Mutating a minibinder against ribosomal protein uL5

The target is large ribosomal subunit protein uL5 from the Parcubacteria group.

Target sequence: MVNKKIPLSGNNYQKNTVQILQKELGIKNVSALPKVEKIVINIGLGRTLSDEKFLEVALRDMALITGQKLKTTLAKKSIANFKIREGMIIGAVATLRGKKMYDFISRLVNVALPRTRDFRGISLKSLDKRGNLTIGVKEHIVFPEIKSDEIKNIFGFGITITVKAKNKEEAAVLYKALAFPMQI

Starting binder: EDFEEMYEDVMNYANNELKFPEEMTELTELMAELADADDENPEEAEELLEEILEKVRELYEKMQQ

Structure prediction before any mutation:
Amino acid sequence: MVNKKIPLSGNNYQKNTVQILQKELGIKNVSALPKVEKIVINIGLGRTLSDEKFLEVALRDMALITGQKLKTTLAKKSIANFKIREGMIIGAVATLRGKKMYDFISRLVNVALPRTRDFRGISLKSLDKRGNLTIGVKEHIVFPEIKSDEIKNIFGFGITITVKAKNKEEAAVLYKALAFPMQI
Amino acid sequence: EDFEEMYEDVMNYANNELKFPEEMTELTELMAELADADDENPEEAEELLEEILEKVRELYEKMQQ
């Protein structure tokens, strides 16, 4: 197994990223560097409404992947324009910060994305104007926390990485320093 | 299509295609806000849900073009 960057986790991953950014951007002041602010994990649960066991498995598996429980979103009243009934579960979300966030990034970059063979990497057009990025995972089983011998329901989910950066170009340097695959 | 299918298509369409990054960021932030909404503020939660549903529909329509 070959990794172009040192595979790090936890505090060492963050420290190594800072050193790379200081070198690549020519910025000594750590507080002036771009950084990842949070990661929002988002899953649509529409198909799970007809199968309570699938819902239970999906939420369990996402808690393993994220390291925290997801908060479900329920419709509190019927919304006829969207054919939504009261009590309907629409989705679930988790916001990752701090150590859990960096541990998730490490697993995403080092395990999940390499297992996703059709992911071609990040380009400037993949980023919004502030450098934020949304990545979809078609099959949650690409994450190492999910054991293959009990896989019965496969689902996808969205990952939105919110960064603090001056622009897309600075954010791209940040993603490269974090060892994300970059599009040439 | 049902909202359930529309929502999944929007989230799956964003997967690996990365076509609408600004819209996806906005949608995700609204969903995070709704998840954090206090039950003591049900009117705020309802407004957030309606905004989310409208953005999902708008994105879905863009994906069909």

All structures and binding effects here are computed estimates, untested by experiment.

How does E29P/R57E fare against the starting design, the initial template? It is predicted to fare worse. Binder Glu29 had a salt bridge to target Lys38, and binder Arg57 lay against target Phe82. The variant cannot be placed reliably. Proline removes the charge and may distort helix 2, but either mutation could be responsible.

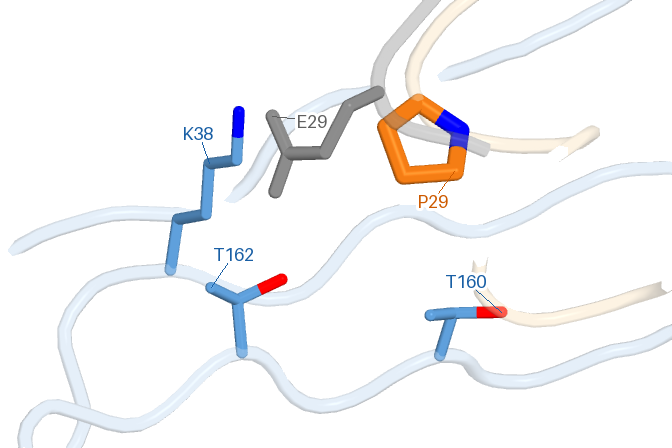
E29P near target Lys38, with the old side chain gray, the new one orange and target residues blue. Here and below, any dashes link polar atoms that lie close in one sampled model; the discussion ignores those that don't recur across predictions.

Imagine the template with A35L/L53K. How would its affinity compare? Predicted affinity is far lower, with no dependable binding geometry. Binder Ala35 sat against target Lys71 and Val93, and binder Leu53 against target Ile79, Phe82 and Ile84. That greasy patch plausibly disfavors a charged lysine.

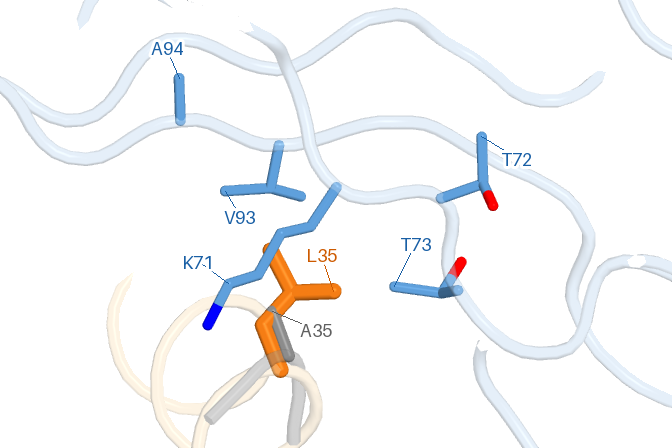
A35L near target Lys71, Thr73 and Val93.

If L18K/T25D/E29K were made, would binding suffer? Yes, predicted binding suffers greatly, and the pose is uncertain. Binder Leu18 touched target Ser126, while binder Thr25 and Glu29 bonded to target Asp128 and Lys38, respectively. Both bonds could give way to repulsion between like charges.

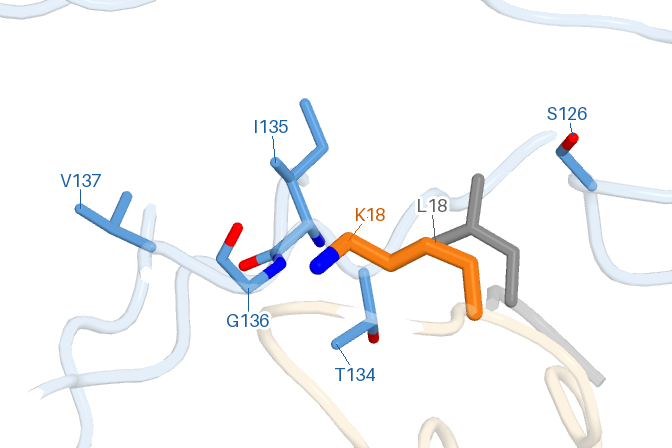
L18K laid onto the template's pose, near target Ser126 and Ile135.

How does A35L/R57W fare against the template? It fares worse in the prediction. Binder Leu35 still meets target Lys71 and Val93, adding a backbone hydrogen bond to the lysine, and binder Trp57 still meets target Phe82. These contacts do not explain the decline.

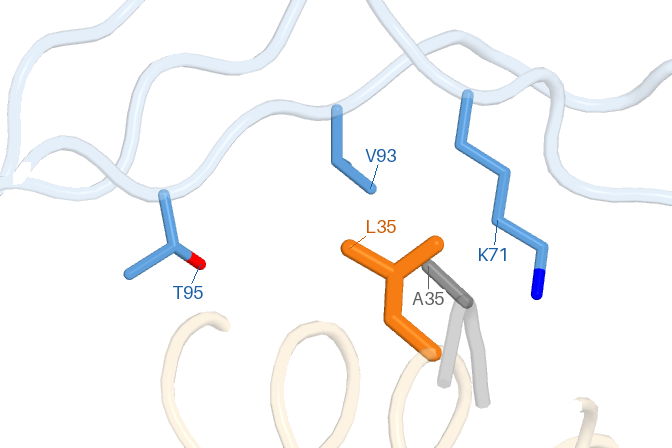
A35L beside target Lys71, Val93 and Thr95.

Suppose the template carried E8Q/R57N. How would affinity compare? Predicted affinity is roughly unchanged. Binder position 8 loses its salt bridge and hydrogen bond to target Arg47, while binder Asn57 stays against target Phe82. The bridge may be dispensable, or offset by new contacts along helix 1.

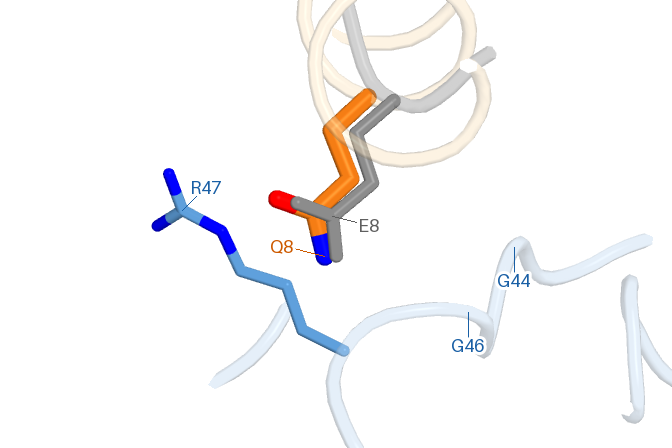
E8Q near target Gly44, Gly46 and Arg47.

Would F3L/A35L/L49Y hurt binding? Yes, modeled binding is far weaker, and no reliable pose emerges. Binder Phe3 touched target Phe82, and binder Leu49 nestled among target Ala75, Ile79 and Ile90. A tyrosine hydroxyl may suit that nonpolar site poorly, though this round cannot separate the mutations.

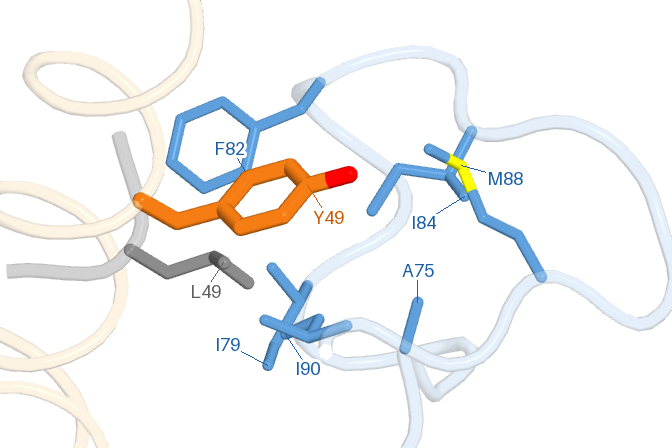
L49Y among target Ala75, Ile79, Ile84 and Ile90.

How does P21K/E22D fare? It is predicted to do worse. At the start of binder helix 2, Lys21 loses proline's contact with target Ser126, and the shorter binder Asp22 loses the hydrogen bond to target Lys129's backbone. Proline's rigidity may help seat this end of the helix.

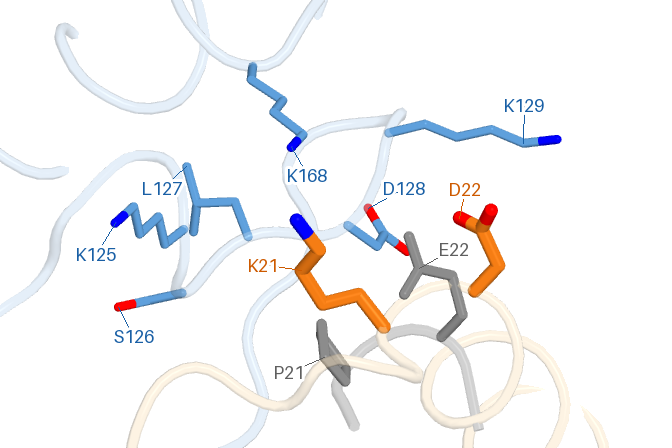
P21K/E22D beside target Ser126, Leu127, Asp128 and Lys129.

Imagine a version differing only by E8D/M11L. Where would its affinity stand? Computed affinity is comparable. Binder Asp8 gives up glutamate's bonds to target Arg47, again suggesting they matter little. Binder Leu11, like the methionine before it, only grazes the target around Asn42 and Gly158.

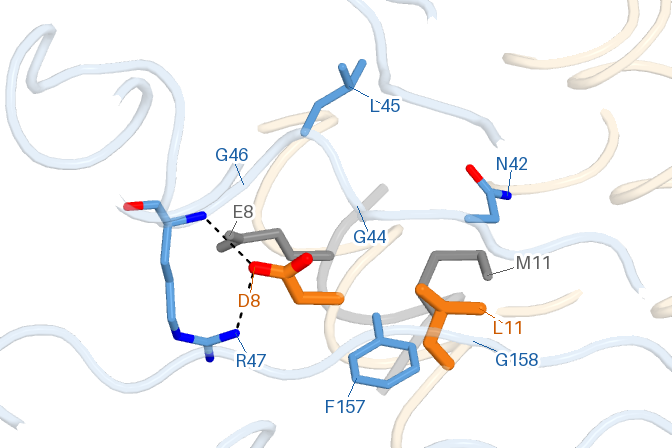
E8D/M11L near target Asn42, Arg47 and Gly158.

Would binding suffer with N15Y/E22D/M31Q? No, it is predicted to improve, and this variant becomes the template. Binder Asn15 touched only target Gly136; tyrosine spreads across target Thr134, Ile135, Gly136 and Gly158 and hydrogen-bonds to target Asn42. The glycines probably leave a flat surface for the ring, although its contribution is not isolated. Binder Asp22 keeps the bond to target Lys129 despite the like charge of target Asp128 nearby, and binder Gln31 merely brushes the surface.

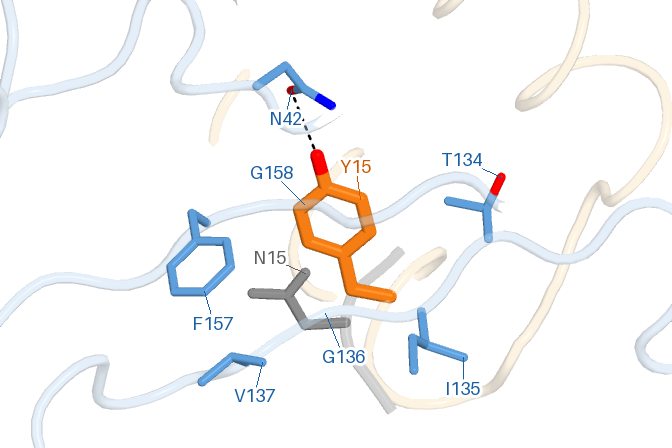
N15Y with target Asn42, Thr134, Ile135, Gly136 and Gly158.

How does F3V/E8M/Y15H fare against this template? The prediction is worse. Binder His15 bonds to target Asp118 and Gly136 but abandons target Asn42, Thr134, Ile135 and Gly158, perhaps a poor exchange. Binder Met8 loses steady contact, while binder Val3 retains target Leu45 and Phe82.

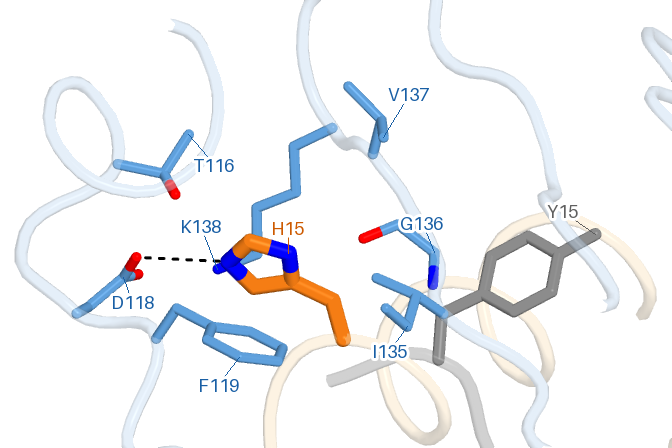
Y15H near target Thr116, Asp118, Gly136 and Lys138.

Picture the template with D22L/D39K. How would affinity compare? Modeled affinity is much lower. Binder Leu22 loses the hydrogen bond to target Lys129's backbone, and binder Glu17 loses its salt bridge to target Arg120. Binder position 39 has no stable contact before or after. Polar bonding at position 22 may matter more than relieving repulsion from target Asp128.

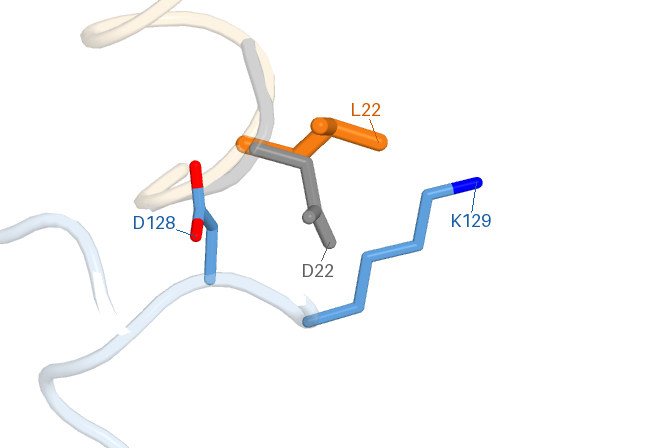
D22L beside target Asp128 and Lys129.

If E4L/D38Q were made, would binding suffer? No, computed binding improves, and both mutations enter the template. Binder position 38 trades a backbone bond to target Lys76 for hydrogen bonds to the backbone of target Thr72 and Leu74. Glutamine's amide, both donor and acceptor, seems suited to this strand. Binder Leu4 exchanges bonds to target Arg47 and Ser50 for nonpolar contact with target Leu45, which may also help.

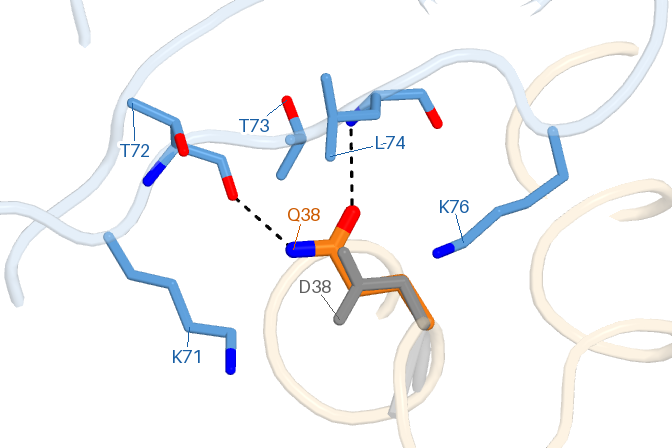
D38Q alongside target Thr72, Thr73, Leu74 and Lys76.

How does M11K/L49F fare? It is predicted to fare better and becomes the template. Binder Lys11 hydrogen-bonds to target Asn42, where methionine had no lasting contact. Binder Phe49 keeps target Ala75 and Ile90, leaves Ile79, and reaches Lys76, Lys77 and Ile84, plausibly filling that site more fully. The binder's N-terminus also gains contacts, so the credit cannot be assigned.

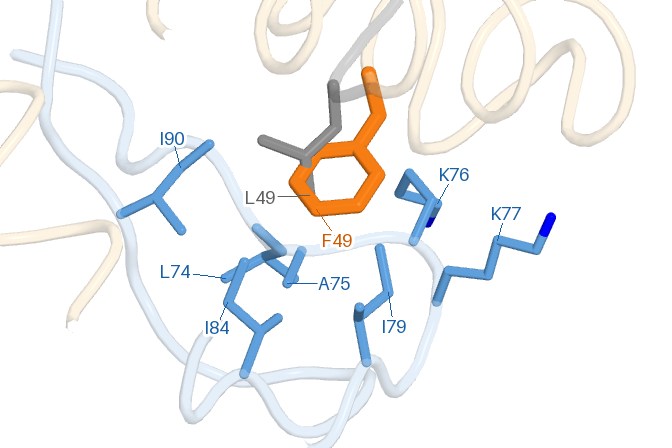
L49F among target Ala75, Lys76, Lys77, Ile84 and Ile90.

Imagine adding Y15L/D22H/E29L. What happens to affinity? It is predicted to fall. Binder Leu15, lacking the ring and hydroxyl, retains only target Gly136, and binder Leu29 cannot form the salt bridge to target Lys38. Binder His22 finds the backbone of target Lys125 and Leu127, apparently without compensating.

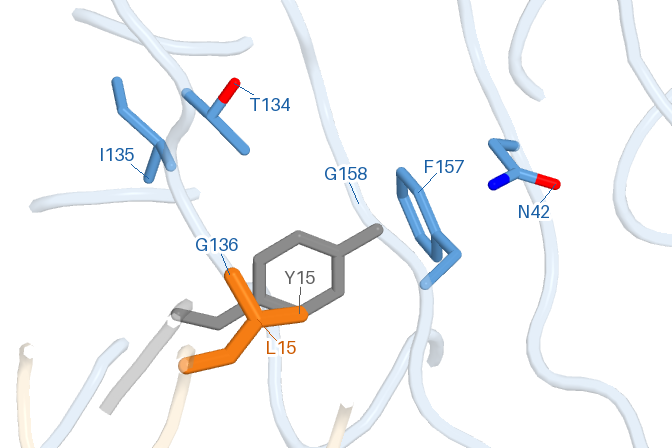
Y15L near target Asn42, Thr134, Gly136 and Gly158.

Would K11Q/P21K harm binding? Yes, predicted binding suffers. Binder Gln11 leaves target Asn42 for the backbone of Gly44 and Gly156, while binder Lys21 slips from target Leu127 and Asp128 toward Lys125. Both rounds containing P21K fare worse, which hints that proline matters without isolating it.

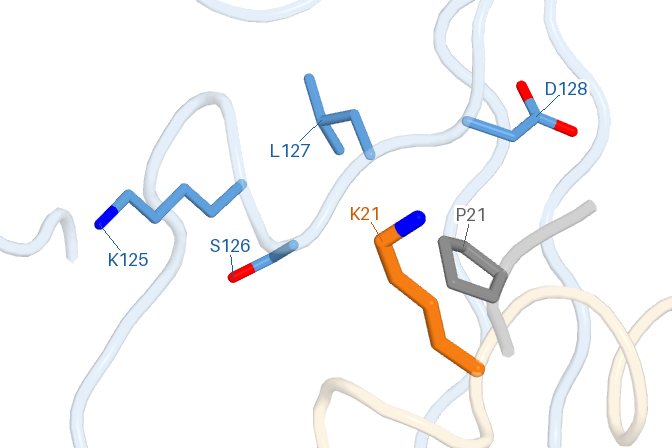
P21K beside target Lys125, Ser126, Leu127 and Asp128.

How does N16D/T28A/E50D fare? About equally, by prediction, so the template stays. Binder Ala28 still touches target Val40 and Thr160 but loses threonine's hydrogen bond, and binder Lys11 releases target Asn42. A new salt bridge from binder Asp16 to target Lys138 may compensate, while binder Asp50 preserves the bridge to target Lys77.

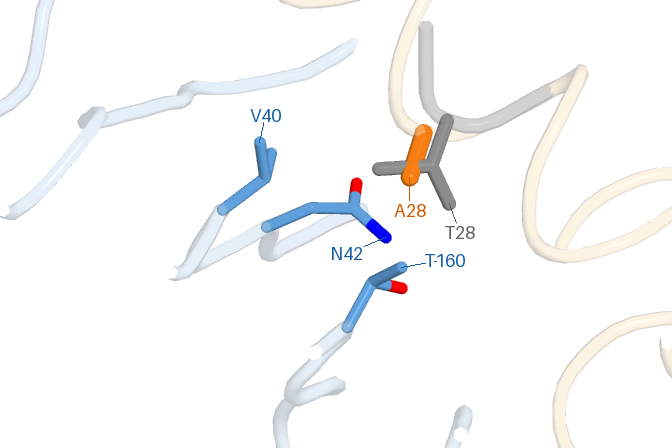
T28A near target Val40, Asn42 and Thr160.

Suppose the template carried K11R/Q38E/A45G. How would affinity compare? Expected affinity is similar, and the template is kept. Binder Glu38 loses the backbone bonds to target Thr72 and Leu74, and binder Gly45 scarcely reaches target Lys76. Bonds from binder Arg11 to the backbone of target Gly44 and Leu45, and from binder Glu8 to target Arg47, may balance those losses.

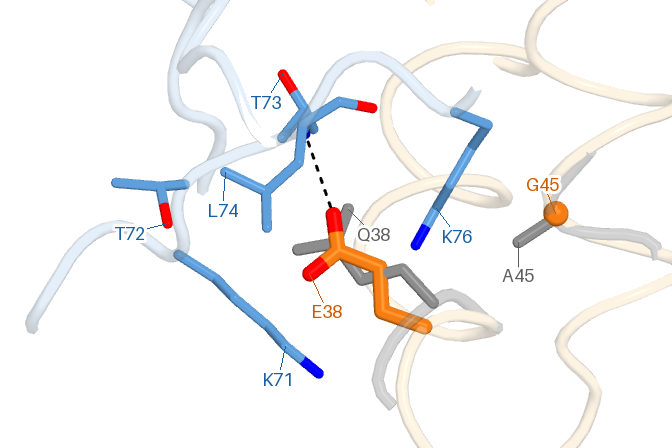
Q38E/A45G near target Thr72, Leu74 and Lys76.

If F3S/Q38L/L53I were made, would binding suffer? Yes, predicted binding drops sharply. Binder Ser3 loses phenylalanine's hold on target Phe82 and Ile84. Binder Leu38 touches target Thr73 but lacks an amide to bond with the strand, and binder Ile53 loses an already faint contact. The combined loss of nonpolar and polar anchors is a likely cause.

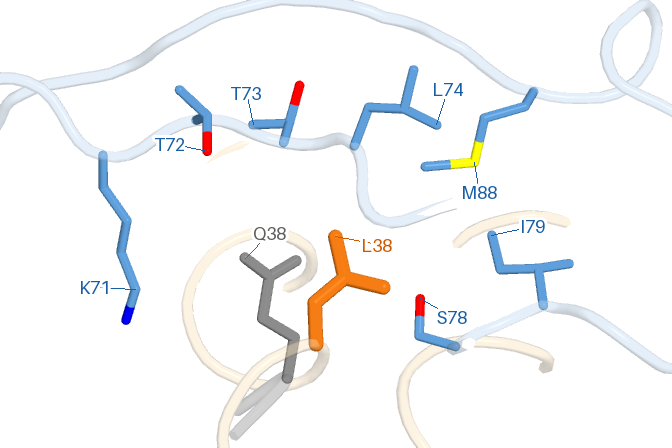
Q38L alongside target Thr72, Thr73 and Leu74.

The best design comes from round 13, carries E4L/M11K/N15Y/E22D/M31Q/D38Q/L49F, and is predicted to bind far better than the start.

Final binder: EDFLEMYEDVKNYAYNELKFPDEMTELTELQAELADAQDENPEEAEELFEEILEKVRELYEKMQQ

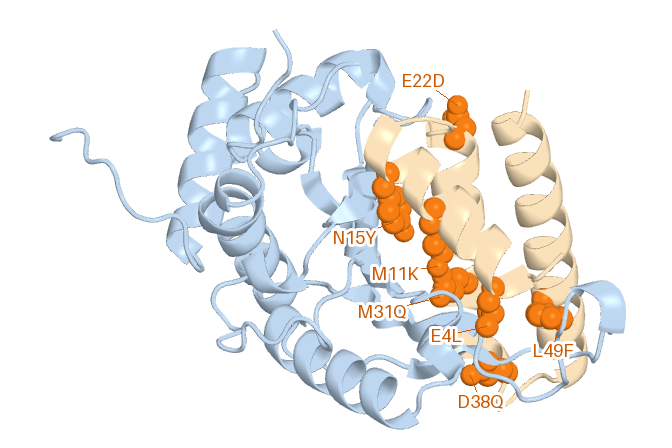
The final complex, with the target pale blue, the binder pale orange and mutated side chains as orange spheres.

The predictions favor a binder with aromatic anchors: Tyr15 lying across target Thr134 to Gly136 and bonding to Asn42, and Phe49 against target Ala75, Ile84 and Ile90. They also favor nonpolar binder residues at positions 3 and 4, and a glutamine at 38 that bonds to the target's strand backbone. Along binder helix 2, the preferred pattern is proline at 21, a hydrogen-bonding acid at 22, threonine at 25 facing target Asp128, and glutamate at 29 facing target Lys38. Binder positions 8, 11 and 28 appear more tolerant.

The predictions discourage like-charge pairings at binder positions 25 and 29, lysine at 21 or 53, leucine at 22 or 35, and smaller replacements for Tyr15. Since every round combines mutations, these individual preferences remain inferences.